# Interface mutations in an antibody Fv designed against a RelE/ParE family toxin

Target, a type II toxin-antitoxin system RelE/ParE family toxin from Sphingomonadaceae: MSSAWTLEFTPRARKQLRKLNPQVSERIVRTLRRDMDAGINPRDTWDPLVGQLTGLWKYRIGDYRAIACVEDDRIVVVVIDVDHRSKVYR

Starting Fv: VH: QVQLQQSGAELVKPGASVKLSCKASGYTFTFYAIHWVKQRPGQGLEWIGEIYARSGKANYNQIFEGKATLTVDKSSTTAYLQLSSLTSEDSAVYYCARESLSAVGREYWGQGTSVTVSS VL: DIVMTQSPSSLTVTAGEKVTMTCKSSQSLADYIFEDDYLTWYQQIPGQPPKLLIYWASTRASGVPDRFTGSGSGTDFTLTISSVQAEDLAVYYCQNAFSDSKTFGVGTKLELK

Computed backbone of the complex, before any changes:
Amino acid sequence: MSSAWTLEFTPRARKQLRKLNPQVSERIVRTLRRDMDAGINPRDTWDPLVGQLTGLWKYRIGDYRAIACVEDDRIVVVVIDVDHRSKVYR
Amino acid sequence: QVQLQQSGAELVKPGASVKLSCKASGYTFTFYAIHWVKQRPGQGLEWIGEIYARSGKANYNQIFEGKATLTVDKSSTTAYLQLSSLTSEDSAVYYCARESLSAVGREYWGQGTSVTVSS
Amino acid sequence: DIVMTQSPSSLTVTAGEKVTMTCKSSQSLADYIFEDDYLTWYQQIPGQPPKLLIYWASTRASGVPDRFTGSGSGTDFTLTISSVQAEDLAVYYCQNAFSDSKTFGVGTKLELK
């Protein structure tokens, strides 16, 4: 039995999503919510980042990436950036 | 324990510049934006702008463009507000605040820095 | 920029009274993706930094008493204090967090008789 992890989006990440094509934004949010609802520990499904982004995690949705921090004490994945893979690491 | 420690009070002359600091601790600096807010004596809050600590990108309130410059130093986890061409209207308390991850608000505030512009 | 209009500018009440103050935005603060309103309320006691009171229009921040209720959506928002207490004497500010320019209202000052 796993704890139910929740998904949160920072205001910055939500603004990034509003700037994208609406169909893309809806697909990204739907994909992240669906995969989070599966109850799997996010450290098993998200990929760790390295270098100056060490401590952050990424998730792939087509050509887009979500970057998040994982808060174990609140059982929450907080998405802090969402953008095309060519821009998200800047 | 999240803390935002602001630099001490400034007494400056008209026409000069001043650079205020906001030292962040107790969290990962690059995950959050830092906001700056001005409050003149007996008056309301004015949002100056925000800076994203990871990218160094800033957004400004239009009325502060040309007056305020926001920067960060990732290695010292410090945010800065520079005010140029000071006038008496710049005399105020300046707050830094960190955005909340899940809220649309600023949950953590510095103690404020008083700037007094006098001849 | 989104203009935030607060009313009234001040309220004078007796302890235990219910107070209501409003905040109106010049544009909708609603998020079409998440269906949340980007409206934040702050309390500022004289001589102190602002304190986060309510976010997402109606969610109380940690440690905020039940007597504080935020409501409204779109362009029209309300902060209600069901039974005012002495420690509630402050200026209350709303802030838009929808746009790049996160403007404040001018505030509503709450005083006791």

The site combined a basic helix, bearing R12, R14, K15 and R18, with a neighbouring surface of strands and loops that included L53, L56, V78 and D81. The light chain engaged mainly the helix, while the heavy chain spanned its first turn and the adjoining surface.

Binder residues carry the prefix H: (heavy) or L: (light), target residues carry none, and numbering is sequential along each chain. All structures and effects on binding were computed rather than measured. Each design was made from the running best, initially the starting Fv.

## 1. H:A33D

H:A33, in CDR-H1, had no consistent contact with the target. The prediction for H:A33D was that binding went up, and this design became the running best.

H:D33 formed a salt bridge with R12, and H:R54 no longer sat close to that arginine. The carboxylate probably helped both by pairing with R12 and by easing repulsion between positive charges.

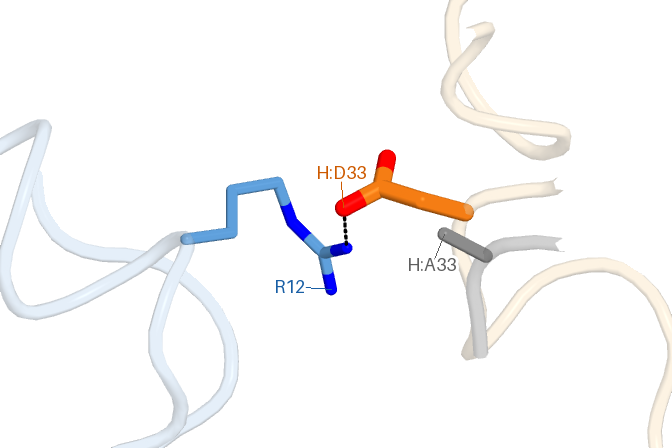
H:A33D is shown with target R12, with the old side chain gray, the new one orange and target residues blue, as in all close-ups. Throughout, dashed lines are the polar contacts of just the one model drawn; the discussion ignores those that don't recur across predictions.

## 2. L:D31R/L:F34Y

In CDR-L1, L:D31 formed a salt bridge with R18, and L:F34 lay against F9, R14 and L17. With L:D31R/L:F34Y, the binder was predicted to rank far below the running best, and the pair was discarded.

The complex could not be modelled reliably, leaving the new contacts unknown. An arginine facing R18 could be repelled, and a tyrosine hydroxyl could be costly to bury, but these effects were not separated.

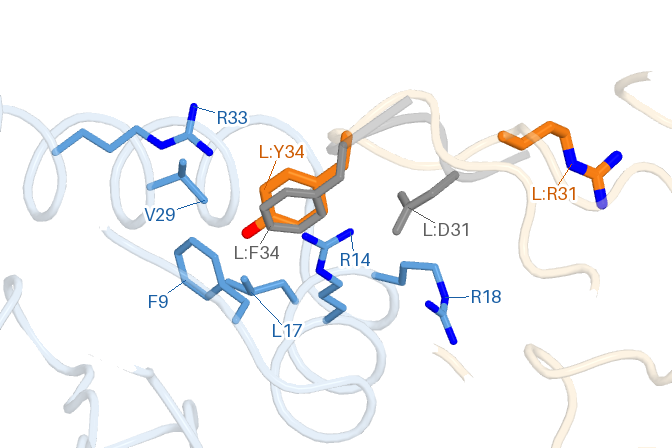
L:D31R/L:F34Y is shown with target F9, R14, L17 and R18.

## 3. H:L101K/H:V104D

In CDR-H3, H:L101 rested on T10 and V78, and H:V104 on P11. The H:L101K/H:V104D variant gained predicted affinity, and both mutations were carried forward.

H:K101 kept the V78 contact and formed a salt bridge with E71, despite lying near the positive R74. H:D104 still touched P11, while L:Y38 gained a hydrogen bond to R14 and packing against R18. Lysine plausibly suited this spot by combining a hydrocarbon stem with a charged tip, although either mutation could have contributed.

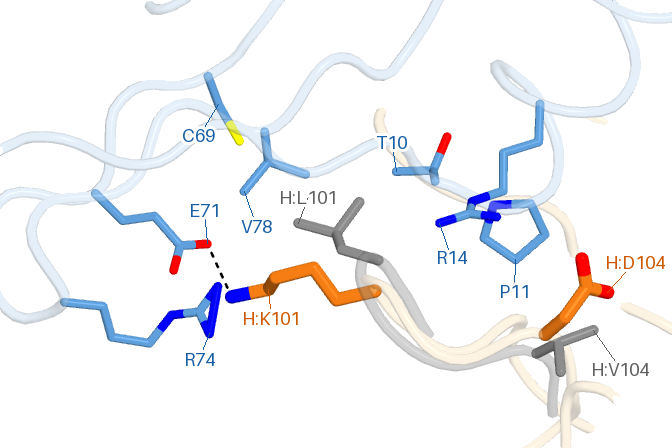
H:L101K/H:V104D is shown with target T10, P11, E71, R74 and V78.

## 4. L:I33P

L:I33, in CDR-L1, packed against L17 and R18. For L:I33P, computed binding went down, so isoleucine stayed.

Proline touched S25 and V29 instead, and L:F34 also reached V29. These contacts apparently did not make up for the lost packing on the basic helix, and proline may also have constrained the loop.

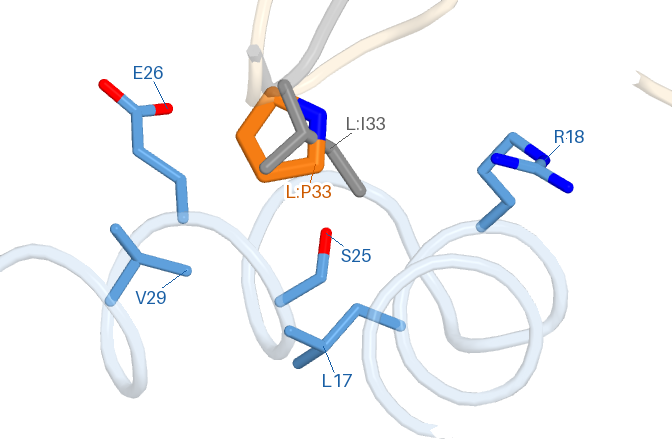
L:I33P is shown with target L17, R18, S25 and V29.

## 5. H:F31I

H:F31, in CDR-H1, covered a hydrophobic patch formed by L56, C69 and I80. With H:F31I, the binder was expected to rank above the running best, which it replaced.

H:I31 retained only the I80 contact, so the contacts did not explain the gain. A smaller, branched side chain may have fitted with less strain.

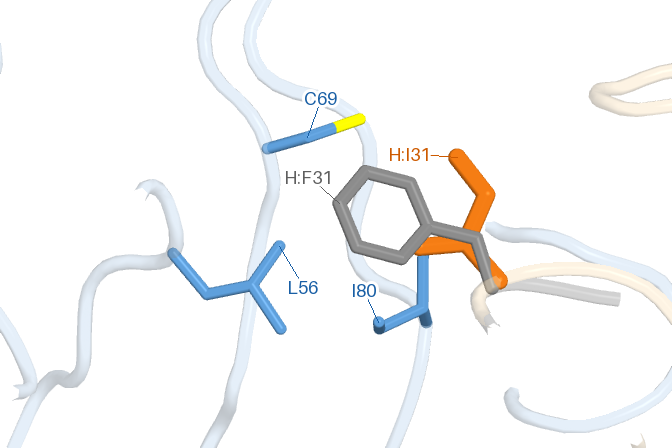
H:F31I is shown with target L56, C69 and I80.

## 6. H:E99D/L:D31N

H:E99, in CDR-H3, lay against P11, while L:D31 paired with R18. The H:E99D/L:D31N variant lost a great deal of predicted affinity and was dropped.

The shorter H:D99 only grazed P11, and the neutral L:N31 had no lasting target contact. L:Y38 lost its hydrogen bond to R14 and its packing against R18, although L:I33 gained contact with V29. Losing the R18 salt bridge was a plausible cause, consistent with design 2, but the shortening at H:99 could also have mattered.

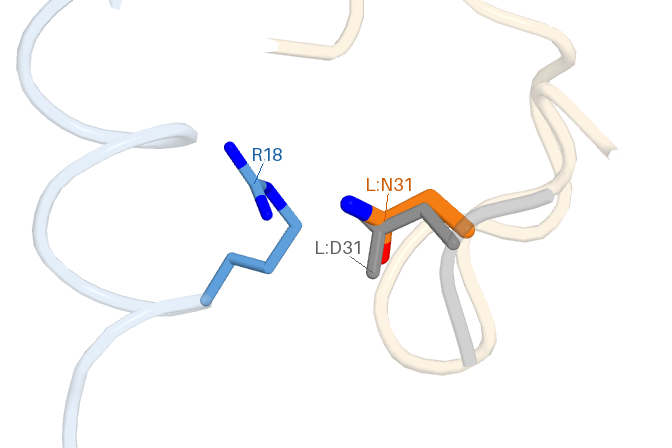
L:D31N is shown with target R18.

## 7. L:F98Y

L:F98, in CDR-L3, packed against R18 and hydrogen-bonded to it through the binder backbone. The prediction for L:F98Y was that binding stayed about flat, and phenylalanine was retained.

Tyrosine preserved both interactions, suggesting that its hydroxyl added little.

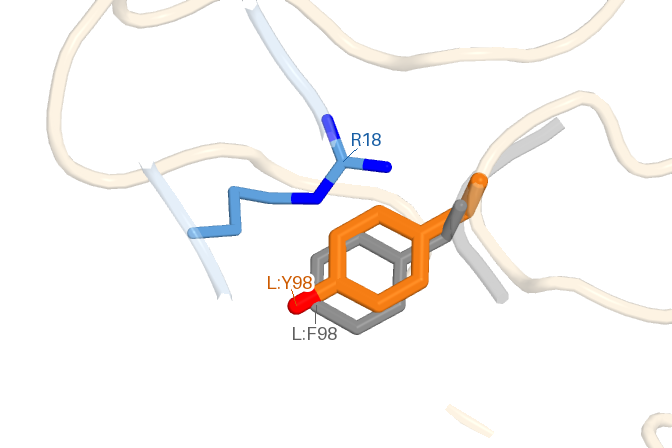
L:F98Y is shown with target R18.

## 8. H:R54Y/L:F98N

H:R54, in CDR-H2, touched L53, formed a salt bridge with D81 and hydrogen-bonded to the V88 backbone. L:F98 lay against R18. With H:R54Y/L:F98N, modelled binding fell far below that of the running best, and neither mutation was kept.

H:Y54 packed against L53 and Y89 but lacked the arginine's polar interactions. L:N98 hydrogen-bonded to R18 without packing against it, and L:Y38 gained a hydrogen bond to R18. The loss could have reflected the missing bonds at H:54, the missing ring at L:98, or both.

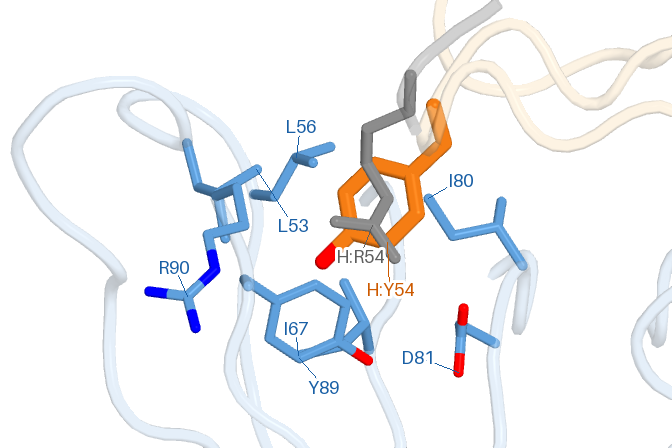
H:R54Y is shown with target L53, D81 and Y89.

## 9. H:S102T

H:S102, in CDR-H3, touched and hydrogen-bonded to E8. The H:S102T variant roughly kept its predicted affinity and was not adopted.

Threonine maintained the E8 interactions, hydrogen-bonded to R74 and touched V78, while H:K101 reached T10. The extra contacts brought no evident benefit, and either small hydroxyl side chain seemed adequate.

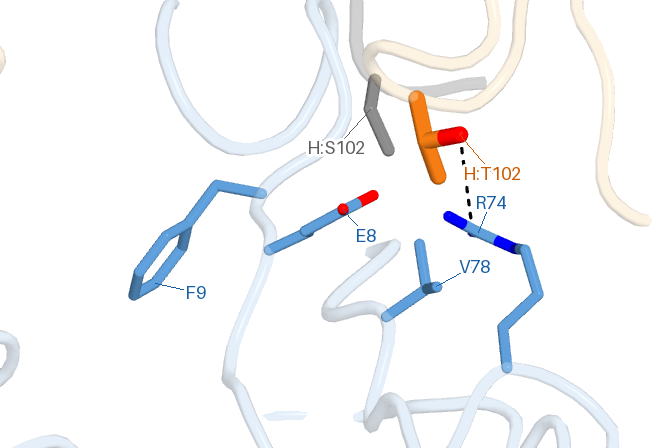
H:S102T is shown with target E8, R74 and V78.

## 10. H:K101D/L:Y38L

H:K101 paired with E71 and rested on V78, close to R74. L:Y38, in CDR-L1, hydrogen-bonded to R14 and packed against R14 and R18. For H:K101D/L:Y38L, computed binding went down, and the running best stood.

H:D101 formed a salt bridge with R74 but gave up E71 and V78, and L:L38 merely brushed R18. New contacts elsewhere, including a hydrogen bond from H:R54 to the R90 backbone, apparently did not compensate. Both positions lost packing, so either could have been responsible.

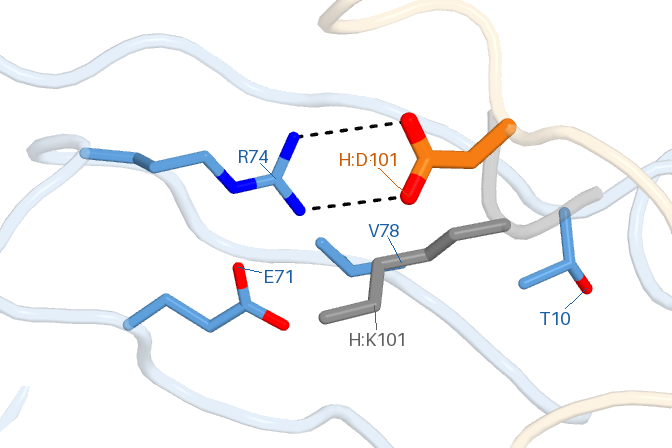
H:K101D is shown with target E71, R74 and V78.

## 11. L:F34L/L:D100N

L:F34 contacted F9, R14 and L17, while L:D100, in CDR-L3, formed salt bridges with K15 and K19. The L:F34L/L:D100N variant lost predicted affinity and was set aside.

L:L34 kept F9 and R14 but exchanged L17 for V29, and L:N100 made only a hydrogen bond to K19. CDR-H3 gained contacts with E8, T10 and R74. Removal of the charge, the aromatic ring or both probably outweighed those additions.

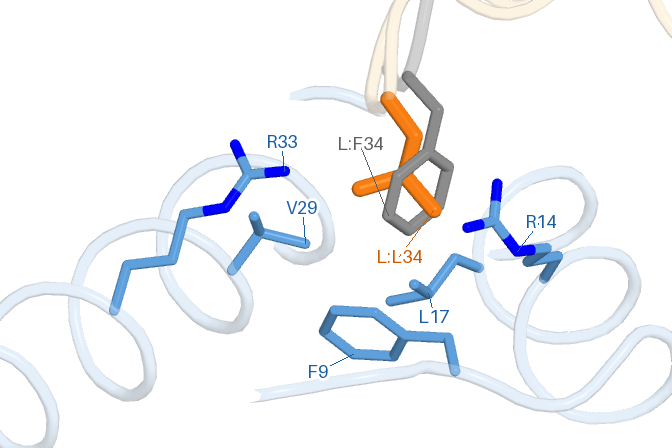
L:F34L is shown with target F9, R14, L17 and V29.

## 12. H:D104N/L:Y32V

H:D104 now only skimmed P11, and L:Y32, in CDR-L1, rested on P22. With H:D104N/L:Y32V, the binder was predicted to rank alongside the running best, which was retained.

H:N104 remained marginally in contact with P11, and L:V32 had no persistent partner. Neither the charge at H:104 nor the ring at L:32 appeared essential.

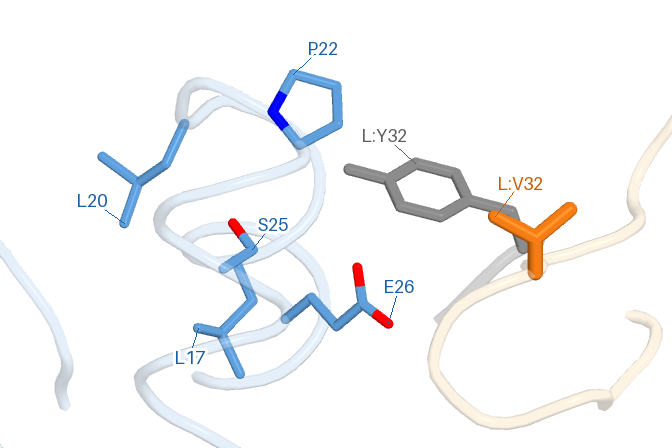
L:Y32V is shown with target L20, P22 and S25.

## 13. H:D33E

H:D33 held the salt bridge to R12 introduced in design 1. The prediction for H:D33E was that binding stayed about flat, so aspartate remained.

Glutamate kept the bridge and added packing against R12, while L:D100 gained packing against K15. Negative charge seemed to matter more than side-chain length here.

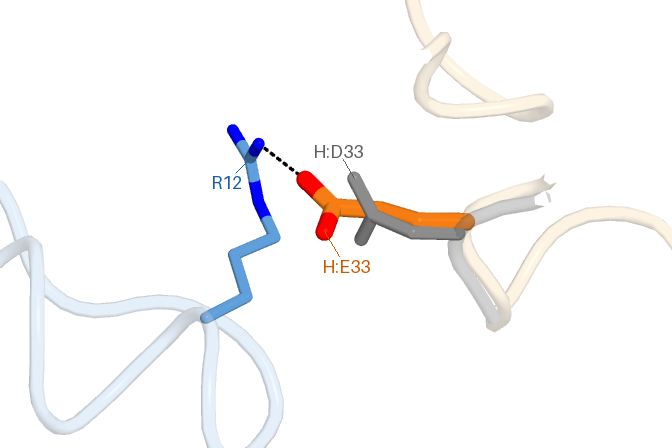
H:D33E is shown with target R12.

## 14. H:T30I/H:Y32L

Neither H:T30 nor H:Y32, both in CDR-H1, contacted the target consistently. With H:T30I/H:Y32L, the binder was expected to rank above the running best, and both mutations were kept.

H:I30 lightly touched Q52, L53 and L56, and H:L32 grazed T10. Such faint contacts did not clearly explain the gain. A better hydrophobic fit at the interface rim was possible, but neither mutation was tested alone.

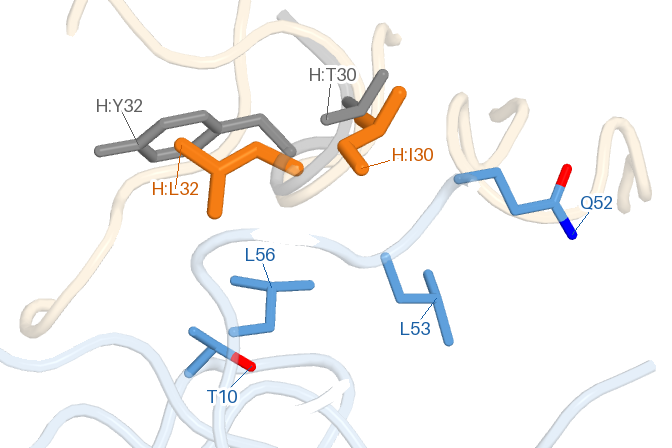
H:T30I/H:Y32L is shown with target T10, Q52, L53 and L56.

## 15. L:A97G/L:S99N

In CDR-L3, L:A97 made glancing contact with R18, and L:S99 with K15. The L:A97G/L:S99N variant kept about the same predicted affinity and was not carried forward.

L:G97 still brushed R18, and L:N99 brushed K15 and R18. These positions probably engaged the target too lightly for such modest changes to matter.

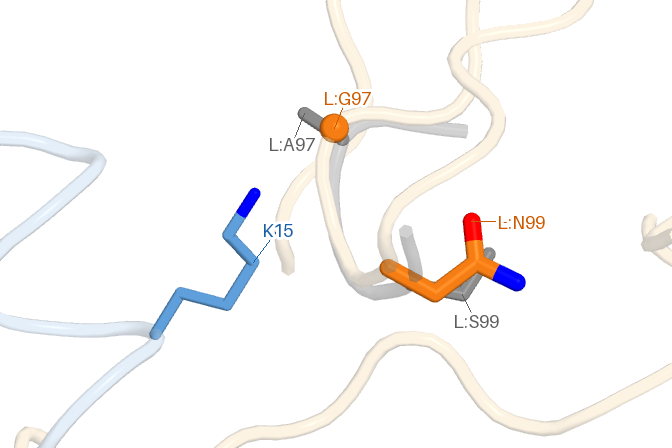
L:A97G/L:S99N is shown with target K15.

## Overall best design and target preferences

Design 14 was the overall best, carrying H:T30I/H:F31I/H:Y32L/H:A33D/H:L101K/H:V104D and an unchanged light chain. Its interface was modelled with confidence, and its predicted binding was far better than that of the starting Fv.

Final sequence: VH: QVQLQQSGAELVKPGASVKLSCKASGYTFIILDIHWVKQRPGQGLEWIGEIYARSGKANYNQIFEGKATLTVDKSSTTAYLQLSSLTSEDSAVYYCARESKSADGREYWGQGTSVTVSS VL: DIVMTQSPSSLTVTAGEKVTMTCKSSQSLADYIFEDDYLTWYQQIPGQPPKLLIYWASTRASGVPDRFTGSGSGTDFTLTISSVQAEDLAVYYCQNAFSDSKTFGVGTKLELK

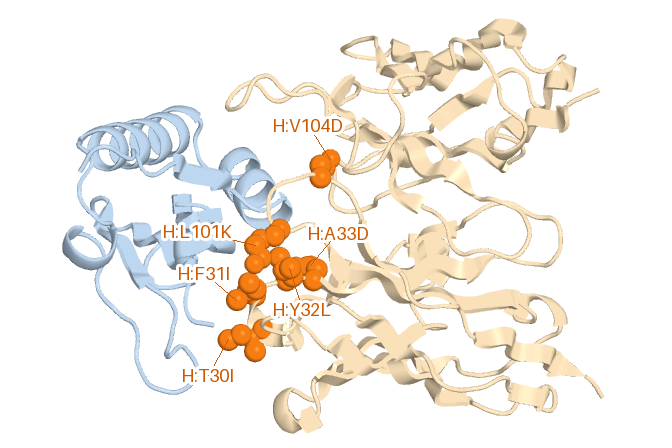
The whole final complex is shown with the target pale blue, the binder pale orange and side chains that differ from the start as orange spheres.

Along the basic helix, the predictions favored acidic partners: aspartate or glutamate at H:33 for R12, L:D31 for R18, and L:D100 for K15 and K19. L:D36 and H:E50, which were never varied, paired with R14 and K15, respectively. Packing around these charges came from L:I33, L:F34, L:Y38 and either phenylalanine or tyrosine at L:98.

On the neighbouring strands and loops, the favored designs placed long basic side chains against acids, with H:R54 at D81 and H:K101 at E71, each also touching hydrophobic surface. They offered a small hydroxyl side chain at H:102 to E8 and aliphatic residues at H:30 to H:32, with isoleucine preferred over phenylalanine beside I80.

The predictions argued against proline at L:33. On the less certain evidence of paired mutations, they also discouraged neutralizing or reversing salt-bridging charges, shortening H:E99, replacing L:F34, and removing the rings at L:38 or L:98. Additional contacts alone did not reliably improve predicted binding, which fared best when matched charges and close packing were kept together.